User: What is the target, and where is the site?

Advisor: It is a STAS-like domain-containing protein from Veillonella, possibly just one domain of it. The site is mostly helical, with a contribution from a strand.

User: Here is the target: MPLKQWRNEETVILDFSHAITATHSFLTALLADPIKILGLKSYKQIKIIGANETIRTIIDFVFDTYTN

And the starting nanobody: QVQLVESGGGLVQTGGSLRLSCAASGRTSSILRYGWFRQAPGKEREFVSSISGFFGFEFYANSVKGRFTISRDNAKNTVYLQMNSLKAEDTAVYYCAAADKSSLNPRDPEAYKYWGQGTQVTVSS

Structure prediction before any mutation:
């Protein structure tokens, strides 16, 4: 998905329904560019579905680290 | 500085429901996560539920899954704990907590900087 489409309010859905685990470094790499480029607008452009508690905990940690 | 004030505790019969509220004030924009903990006399404070500030992910202790629901109203800076199907084992002082730092252990009380004074929940048969 090109960056202009994200800034034009298209939503990216990250579906973790078939993921049992995800490494900290994988989630950092996946989320780093969208967070750095979109900042506060990431909330409107990225939707997380199907993530288990471990993955959600790491997603929160990565996001909080890059925005705070 | 963040202040948290719990309300909604009380006496209820087994099988009943209560809704706890936690009103946050002060520098609430710094809060990354809210949590509910509880402590029965002579026991350690234990995790009940948490909600993340950005994505709104909800986490629950196994003992309350399916019975308790955490939610928040960002406009009111208020977090709620809806407690259904209450059991005697749910009797405790319930504390609201908030964190302004990220953590890989959000179930740990040490991950939370701000704490309310607590509200008593008593479940009788």
């Amino acid at each position: 998905m090109p960056l202009k489409q994200w800034r034009n309010e298209e939503t990216v859905i990250l579906d973790f329904s078939h993921a049992i685990t995800a490494t900290h470094s994988f989630l950092t790499a996946l989320l780093a560019d969208p967070i750095k480029i979109l900042g506060l607008k990431s909330y409107k452009q990225i939707k997380i579905i199907g993530a288990n508690e471990t993955i959600r905990t790491i997603i929160d940690f990565v996001f909080d680290t890059y925005t705070n | 500085q963040v202040q948290l004030v719990e309300s909604g505790g009380g006496l209820v019969q087994t099988g009943g429901s209560l809704r706890l509220s936690c009103a946050a004030s002060g520098r609430t924009s710094s809060i990354l996560r809210y949590g509910w903990f509880r402590q029965a006399p002579g026991k350690e404070r234990e995790f009940v539920s948490s909600i993340s500030g950005f994505f709104g992910f909800e986490f629950y202790a196994n003992s309350v899954k399916g019975r308790f629901t955490i939610s928040r109203d960002n406009a009111k800076n208020t977090v709620y704990l809806q407690m259904n199907s209450l059991k005697a084992e749910d009797t405790a002082v319930y504390y609201c907590a908030a964190a302004d730092k990220s953590s890989l252990n959000p179930r740990d009380p040490e991950a939370y900087k701000y704490w309310g004074q607590g509200t008593q929940v008593t479940v009788s048969s």

Advisor: All structures and binding outcomes here are computed predictions, not measurements. Numbering is sequential along each chain, not an antibody scheme. Mutations are always in the binder, and three-letter residues are the target's unless marked otherwise. The parent is the best design so far.

User: Take phenylalanine 54 to methionine and leucine 104 to phenylalanine. The first, in CDR2, touches Ser42, Tyr43 and Phe63; the second, in CDR3, touches Ile58 and Phe61. Is this variant worse at binding than the parent?

Advisor: Yes, it is predicted to be worse. The methionine trades Ser42 for Leu40, and the new phenylalanine adds His24. The contacts don't explain the decline.

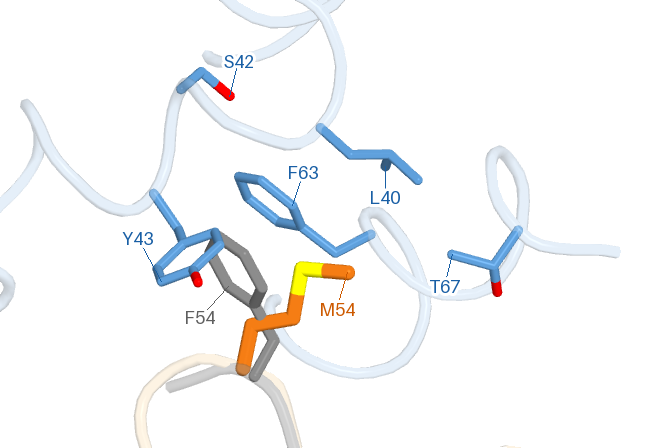
Phenylalanine 54 to methionine near Leu40, Tyr43 and Phe63, with the old side chain gray, the new one orange and the target blue. The close-ups each come from a single predicted structure, whose polar contacts are dashed; the description keeps to bonds found in a majority of the models.

User: In CDR2, serine 52 hydrogen-bonds to Asp60, and phenylalanine 55 rests against Ile48, Ile59 and Phe63. Is the effect of serine 52 to glycine with phenylalanine 55 to leucine positive, negative or null?

Advisor: Negative for predicted affinity. The leucine lies against Tyr43 and Phe63, while the glycine only grazes Asp60. The binder's Arg33 gains a salt bridge to Asp60, but that may not replace the lost hydroxyl.

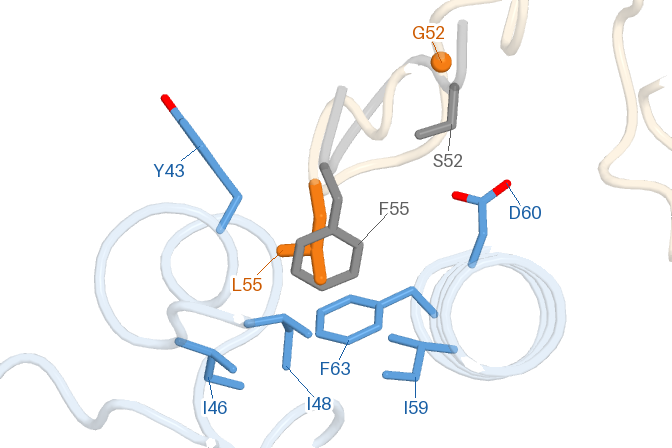
Serine 52 to glycine and phenylalanine 55 to leucine, near Tyr43, Asp60 and Phe63.

User: How would binding shift with phenylalanine 57 to glutamate and phenylalanine 59 to asparagine? The first CDR2 ring covers Ile48, Arg56, Ile59 and Asp60; the second, Glu53 and Arg56.

Advisor: It is expected to weaken sharply, with no reliable pose. Polar side chains probably cannot replace that broad packing, and glutamate would bring negative charge near Asp60.

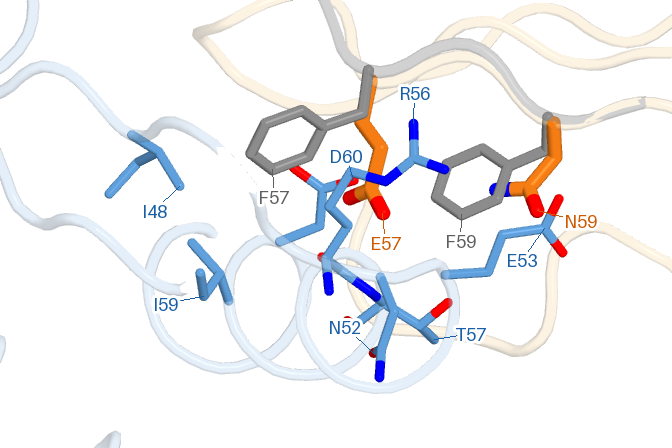
Phenylalanine 57 to glutamate and phenylalanine 59 to asparagine, overlaid on the parent's pose near Ile48, Glu53 and Arg56.

User: Would phenylalanine 57 to glutamine with glutamate 58 to asparagine be preferred? This changes the ring over Ile48 and Ile59, plus a neighbor whose backbone hydrogen-bonds to Arg56.

Advisor: No, the parent is predicted to bind far better, and the variant's placement is uncertain. A backbone bond can often survive substitution, so the missing ring is the likelier cause.

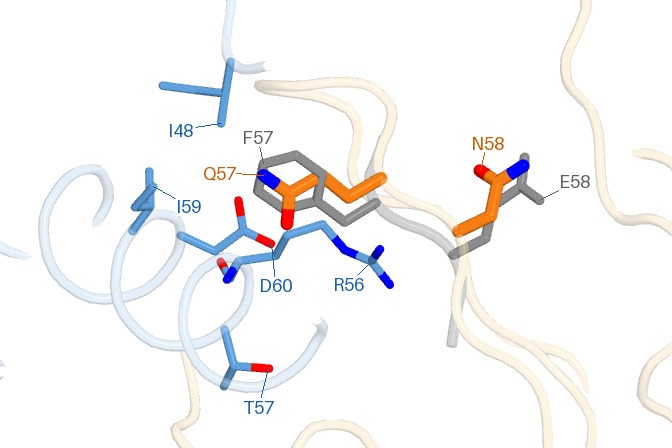
Phenylalanine 57 to glutamine and glutamate 58 to asparagine, near Ile48, Arg56 and Ile59.

User: Would phenylalanine 54 to glycine with phenylalanine 55 to leucine help or hurt? Both rings touch Phe63, the first also Ser42 and Tyr43, the second Ile48 and Ile59.

Advisor: It helps in the predictions, and this becomes the parent. The glycine just brushes Tyr43, while the leucine settles against Tyr43 and Phe63. Less bulk may let the loop sit more comfortably. The same leucine appears in the weaker variant with glycine at 52, so it guarantees nothing alone.

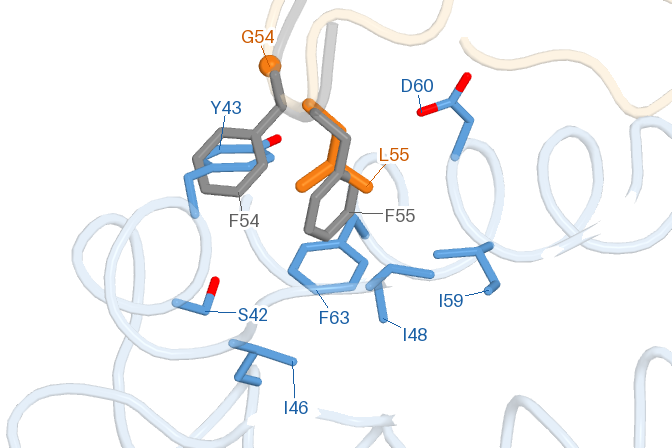
Phenylalanine 54 to glycine and phenylalanine 55 to leucine, near Tyr43 and Phe63.

User: Suppose we introduce serine 52 to arginine and leucine 55 to isoleucine, changing the partner of Asp60 and the contact with Tyr43 and Phe63. What happens to binding?

Advisor: Predicted binding drops steeply, and no dependable pose emerges. Arginine complements Asp60 in charge but may be too large here; isoleucine's branching could also interfere.

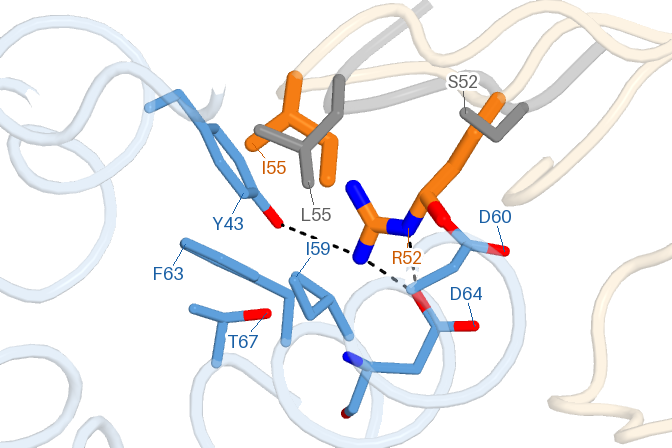
Serine 52 to arginine and leucine 55 to isoleucine, near Tyr43, Asp60 and Phe63.

User: Consider serine 52 to tyrosine, glutamate 58 to aspartate and phenylalanine 59 to lysine. The originals meet Asp60, Arg56, and the patch of Glu53, Arg56 and Thr57, respectively. Is this variant worse?

Advisor: Yes, far worse in the model, which cannot place it confidently. Tyrosine may crowd Asp60, and lysine gives up a flat packing face, but their effects are inseparable.

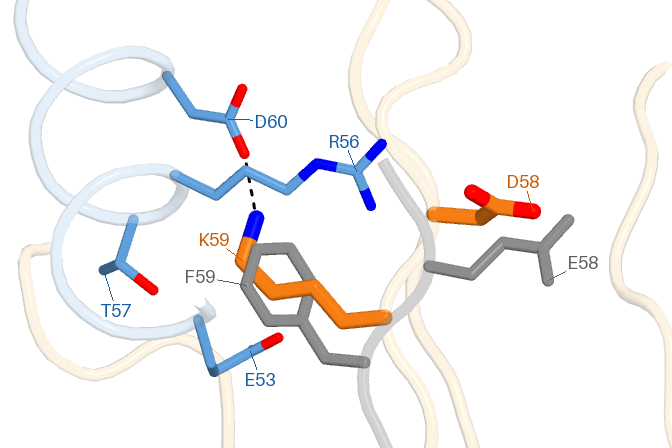
Glutamate 58 to aspartate and phenylalanine 59 to lysine, near Glu53, Arg56 and Thr57.

User: What is the effect of serine 102 to proline with lysine 113 to aspartate, both in CDR3? The serine touches Phe61 and Asp64; the lysine has no steady partner.

Advisor: Positive for predicted affinity, so both carry forward. Proline keeps the same partners, and the aspartate stays off the target. Proline may stiffen the loop and suit Phe61's ring, though the charge reversal could contribute.

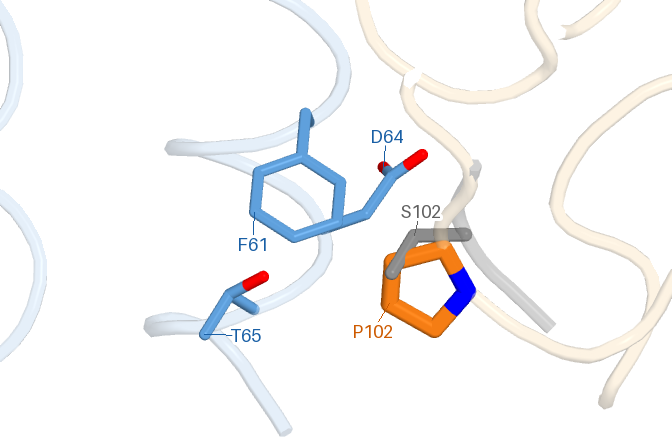
Serine 102 to proline, beside Phe61, Asp64 and Thr65.

User: How would binding shift with glycine 54 to phenylalanine and leucine 55 to phenylalanine? The glycine skims Tyr43, and the leucine contacts Tyr43 and Phe63.

Advisor: It would likely weaken. Both restored rings reach Phe63, and the one at 55 regains Ile48 and Ile59, but the binder's Phe59 loses Thr57. This again suggests that the pair is too bulky.

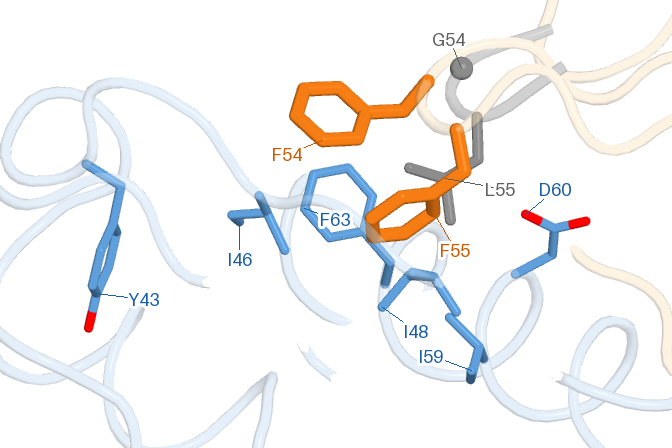
Glycine 54 and leucine 55 each to phenylalanine, near Ile48, Ile59 and Phe63.

User: Would aspartate 100 to valine with serine 103 to valine be preferred? In CDR3, the aspartate has no lasting contact and the serine grazes Phe61.

Advisor: No, neither design is predicted to bind better, so the parent stays. Only the valine at 103 reaches the target, brushing Thr57 and Phe61. The binder's Arg33 gains a salt bridge to Asp60 while its Lys65 loses one to Glu53, perhaps an even trade.

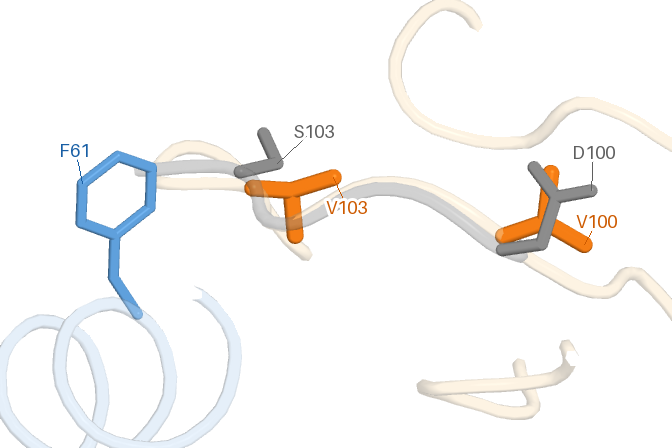
Aspartate 100 and serine 103 each to valine, with Phe61.

User: Would glycine 53 to valine, alanine 99 to leucine and alanine 111 to serine help or hurt? The first is in CDR2, the others in CDR3, and none steadily touches the target.

Advisor: They are predicted to help, making this the parent. The new residues also stay off the target, but the binder's Arg33 forms the Asp60 salt bridge. That bridge also appears in variants that don't improve, so better loop support may matter too.

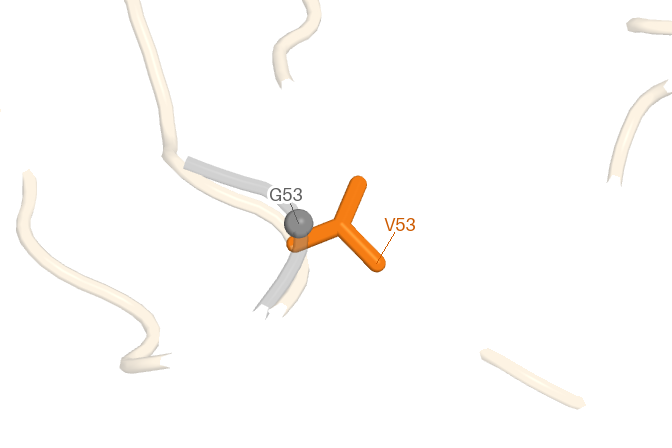
Glycine 53 to valine, with no target residue close enough to draw.

User: Proline 102 lies against Phe61 and Asp64, and arginine 107, also in CDR3, forms a salt bridge with Glu53. What happens with proline 102 to leucine and arginine 107 to asparagine?

Advisor: Predicted binding decreases. Leucine keeps proline's partners, but asparagine lets go of Glu53. The binder's Tyr60 gains a backbone hydrogen bond to Glu53, apparently too little to offset the lost charge or rigidity.

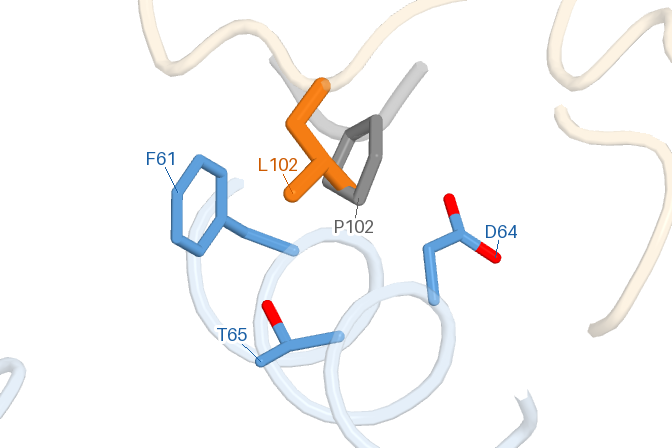
Proline 102 to leucine, beside Phe61, Asp64 and Thr65.

User: Is phenylalanine 57 to leucine with arginine 107 to glycine worse than the parent? The ring spans Ile48, Arg56, Ile59 and Asp60, and the arginine pairs with Glu53.

Advisor: Yes, predicted binding is much worse. Leucine keeps Arg56 and Asp60 but misses both isoleucines, and the arginine's salt bridge disappears. Hydrophobic character at 57 may be insufficient without the ring's reach.

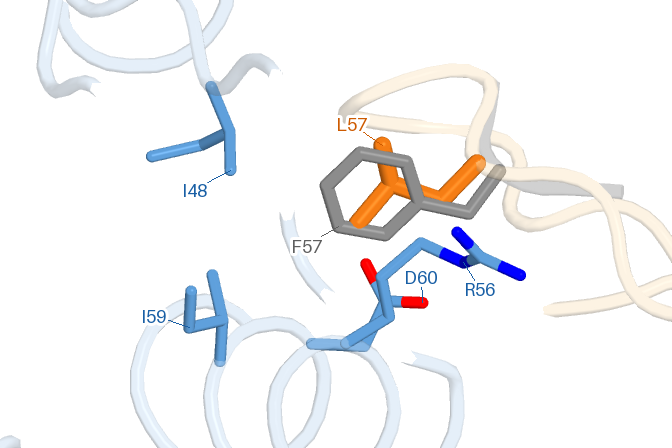
Phenylalanine 57 to leucine, near Ile48, Arg56, Ile59 and Asp60.

User: What is the effect of arginine 33 to leucine with glycine 54 to histidine? The arginine, in CDR1, pairs with Asp60; the glycine lightly touches Tyr43.

Advisor: Strongly negative in the predictions, with no trustworthy pose. Leucine cannot balance Asp60's charge, and histidine may crowd the loop again.

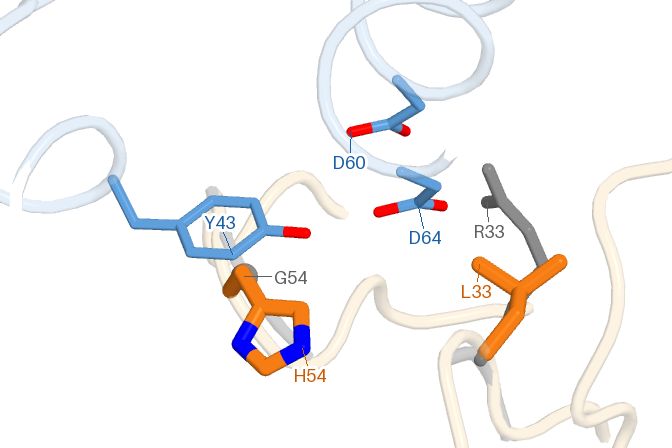
Arginine 33 to leucine and glycine 54 to histidine, overlaid on the parent's pose near Tyr43, Asp60 and Asp64.

User: How would binding shift with arginine 33 to lysine, serine 52 to arginine and phenylalanine 59 to methionine? The first two bond to Asp60, and the ring lies on Glu53 and Arg56.

Advisor: It would probably weaken greatly, and the pose is unresolved. Lysine preserves the charge, so the bulk at 52 or the lost ring seems more suspect.

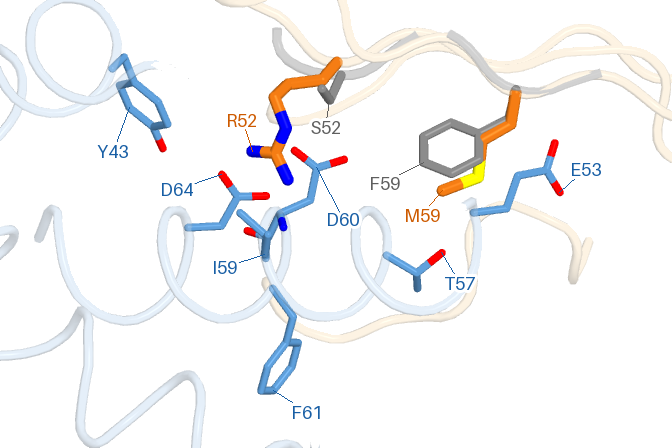
Serine 52 to arginine and phenylalanine 59 to methionine, overlaid on the parent's pose near Glu53, Thr57 and Asp60.

User: Would serine 52 to alanine with leucine 55 to isoleucine be preferred? The serine hydrogen-bonds to Asp60, and the leucine meets Tyr43 and Phe63.

Advisor: No, the parent's predicted binding is far stronger. Alanine hardly reaches Asp60; isoleucine adds it to leucine's partners, while the binder's Phe57 loses it. Asp60 plausibly needs the hydroxyl, though isoleucine may share the blame.

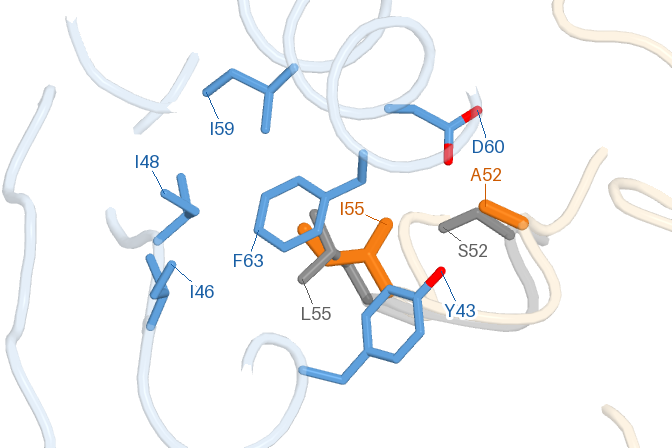
Serine 52 to alanine and leucine 55 to isoleucine, near Tyr43, Asp60 and Phe63.

User: Which design is best overall?

Advisor: The current parent, with a confidently modelled interface and far better predicted binding than the start: QVQLVESGGGLVQTGGSLRLSCAASGRTSSILRYGWFRQAPGKEREFVSSISVGLGFEFYANSVKGRFTISRDNAKNTVYLQMNSLKAEDTAVYYCAALDKPSLNPRDPESYDYWGQGTQVTVSS

It carries the binder's new Val53, Gly54, Leu55, Leu99, Pro102, Ser111 and Asp113.

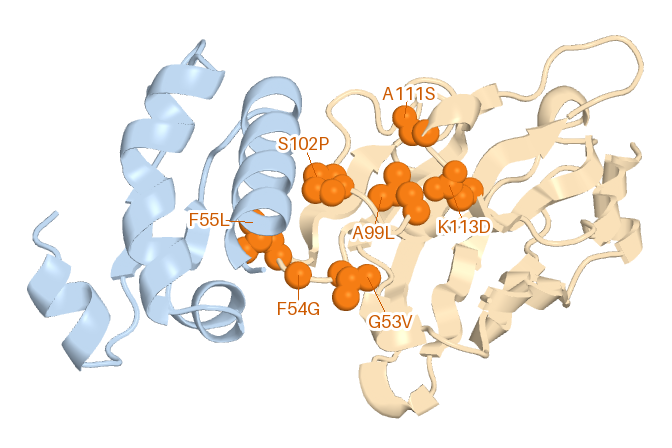
The final complex, with the target pale blue, the binder pale orange and the changed side chains as orange spheres.

User: So what does this target want?

Advisor: Mutations come in groups, so individual roles are inferred. The predictions favor aromatic rings at binder positions 57 and 59, the first reaching Ile48 and Ile59, the second lying on Glu53 and Arg56. Around Asp60 they favor a small hydroxyl at 52 and arginine at 33, and opposite Glu53, arginine at 107. Glycine at 54 with leucine at 55 suits Tyr43 and Phe63, while proline at 102 and leucine at 104 cover Phe61. They disfavor paired rings at 54 and 55, polar replacements at 57 and 59, and enlarging serine 52 or removing its hydroxyl.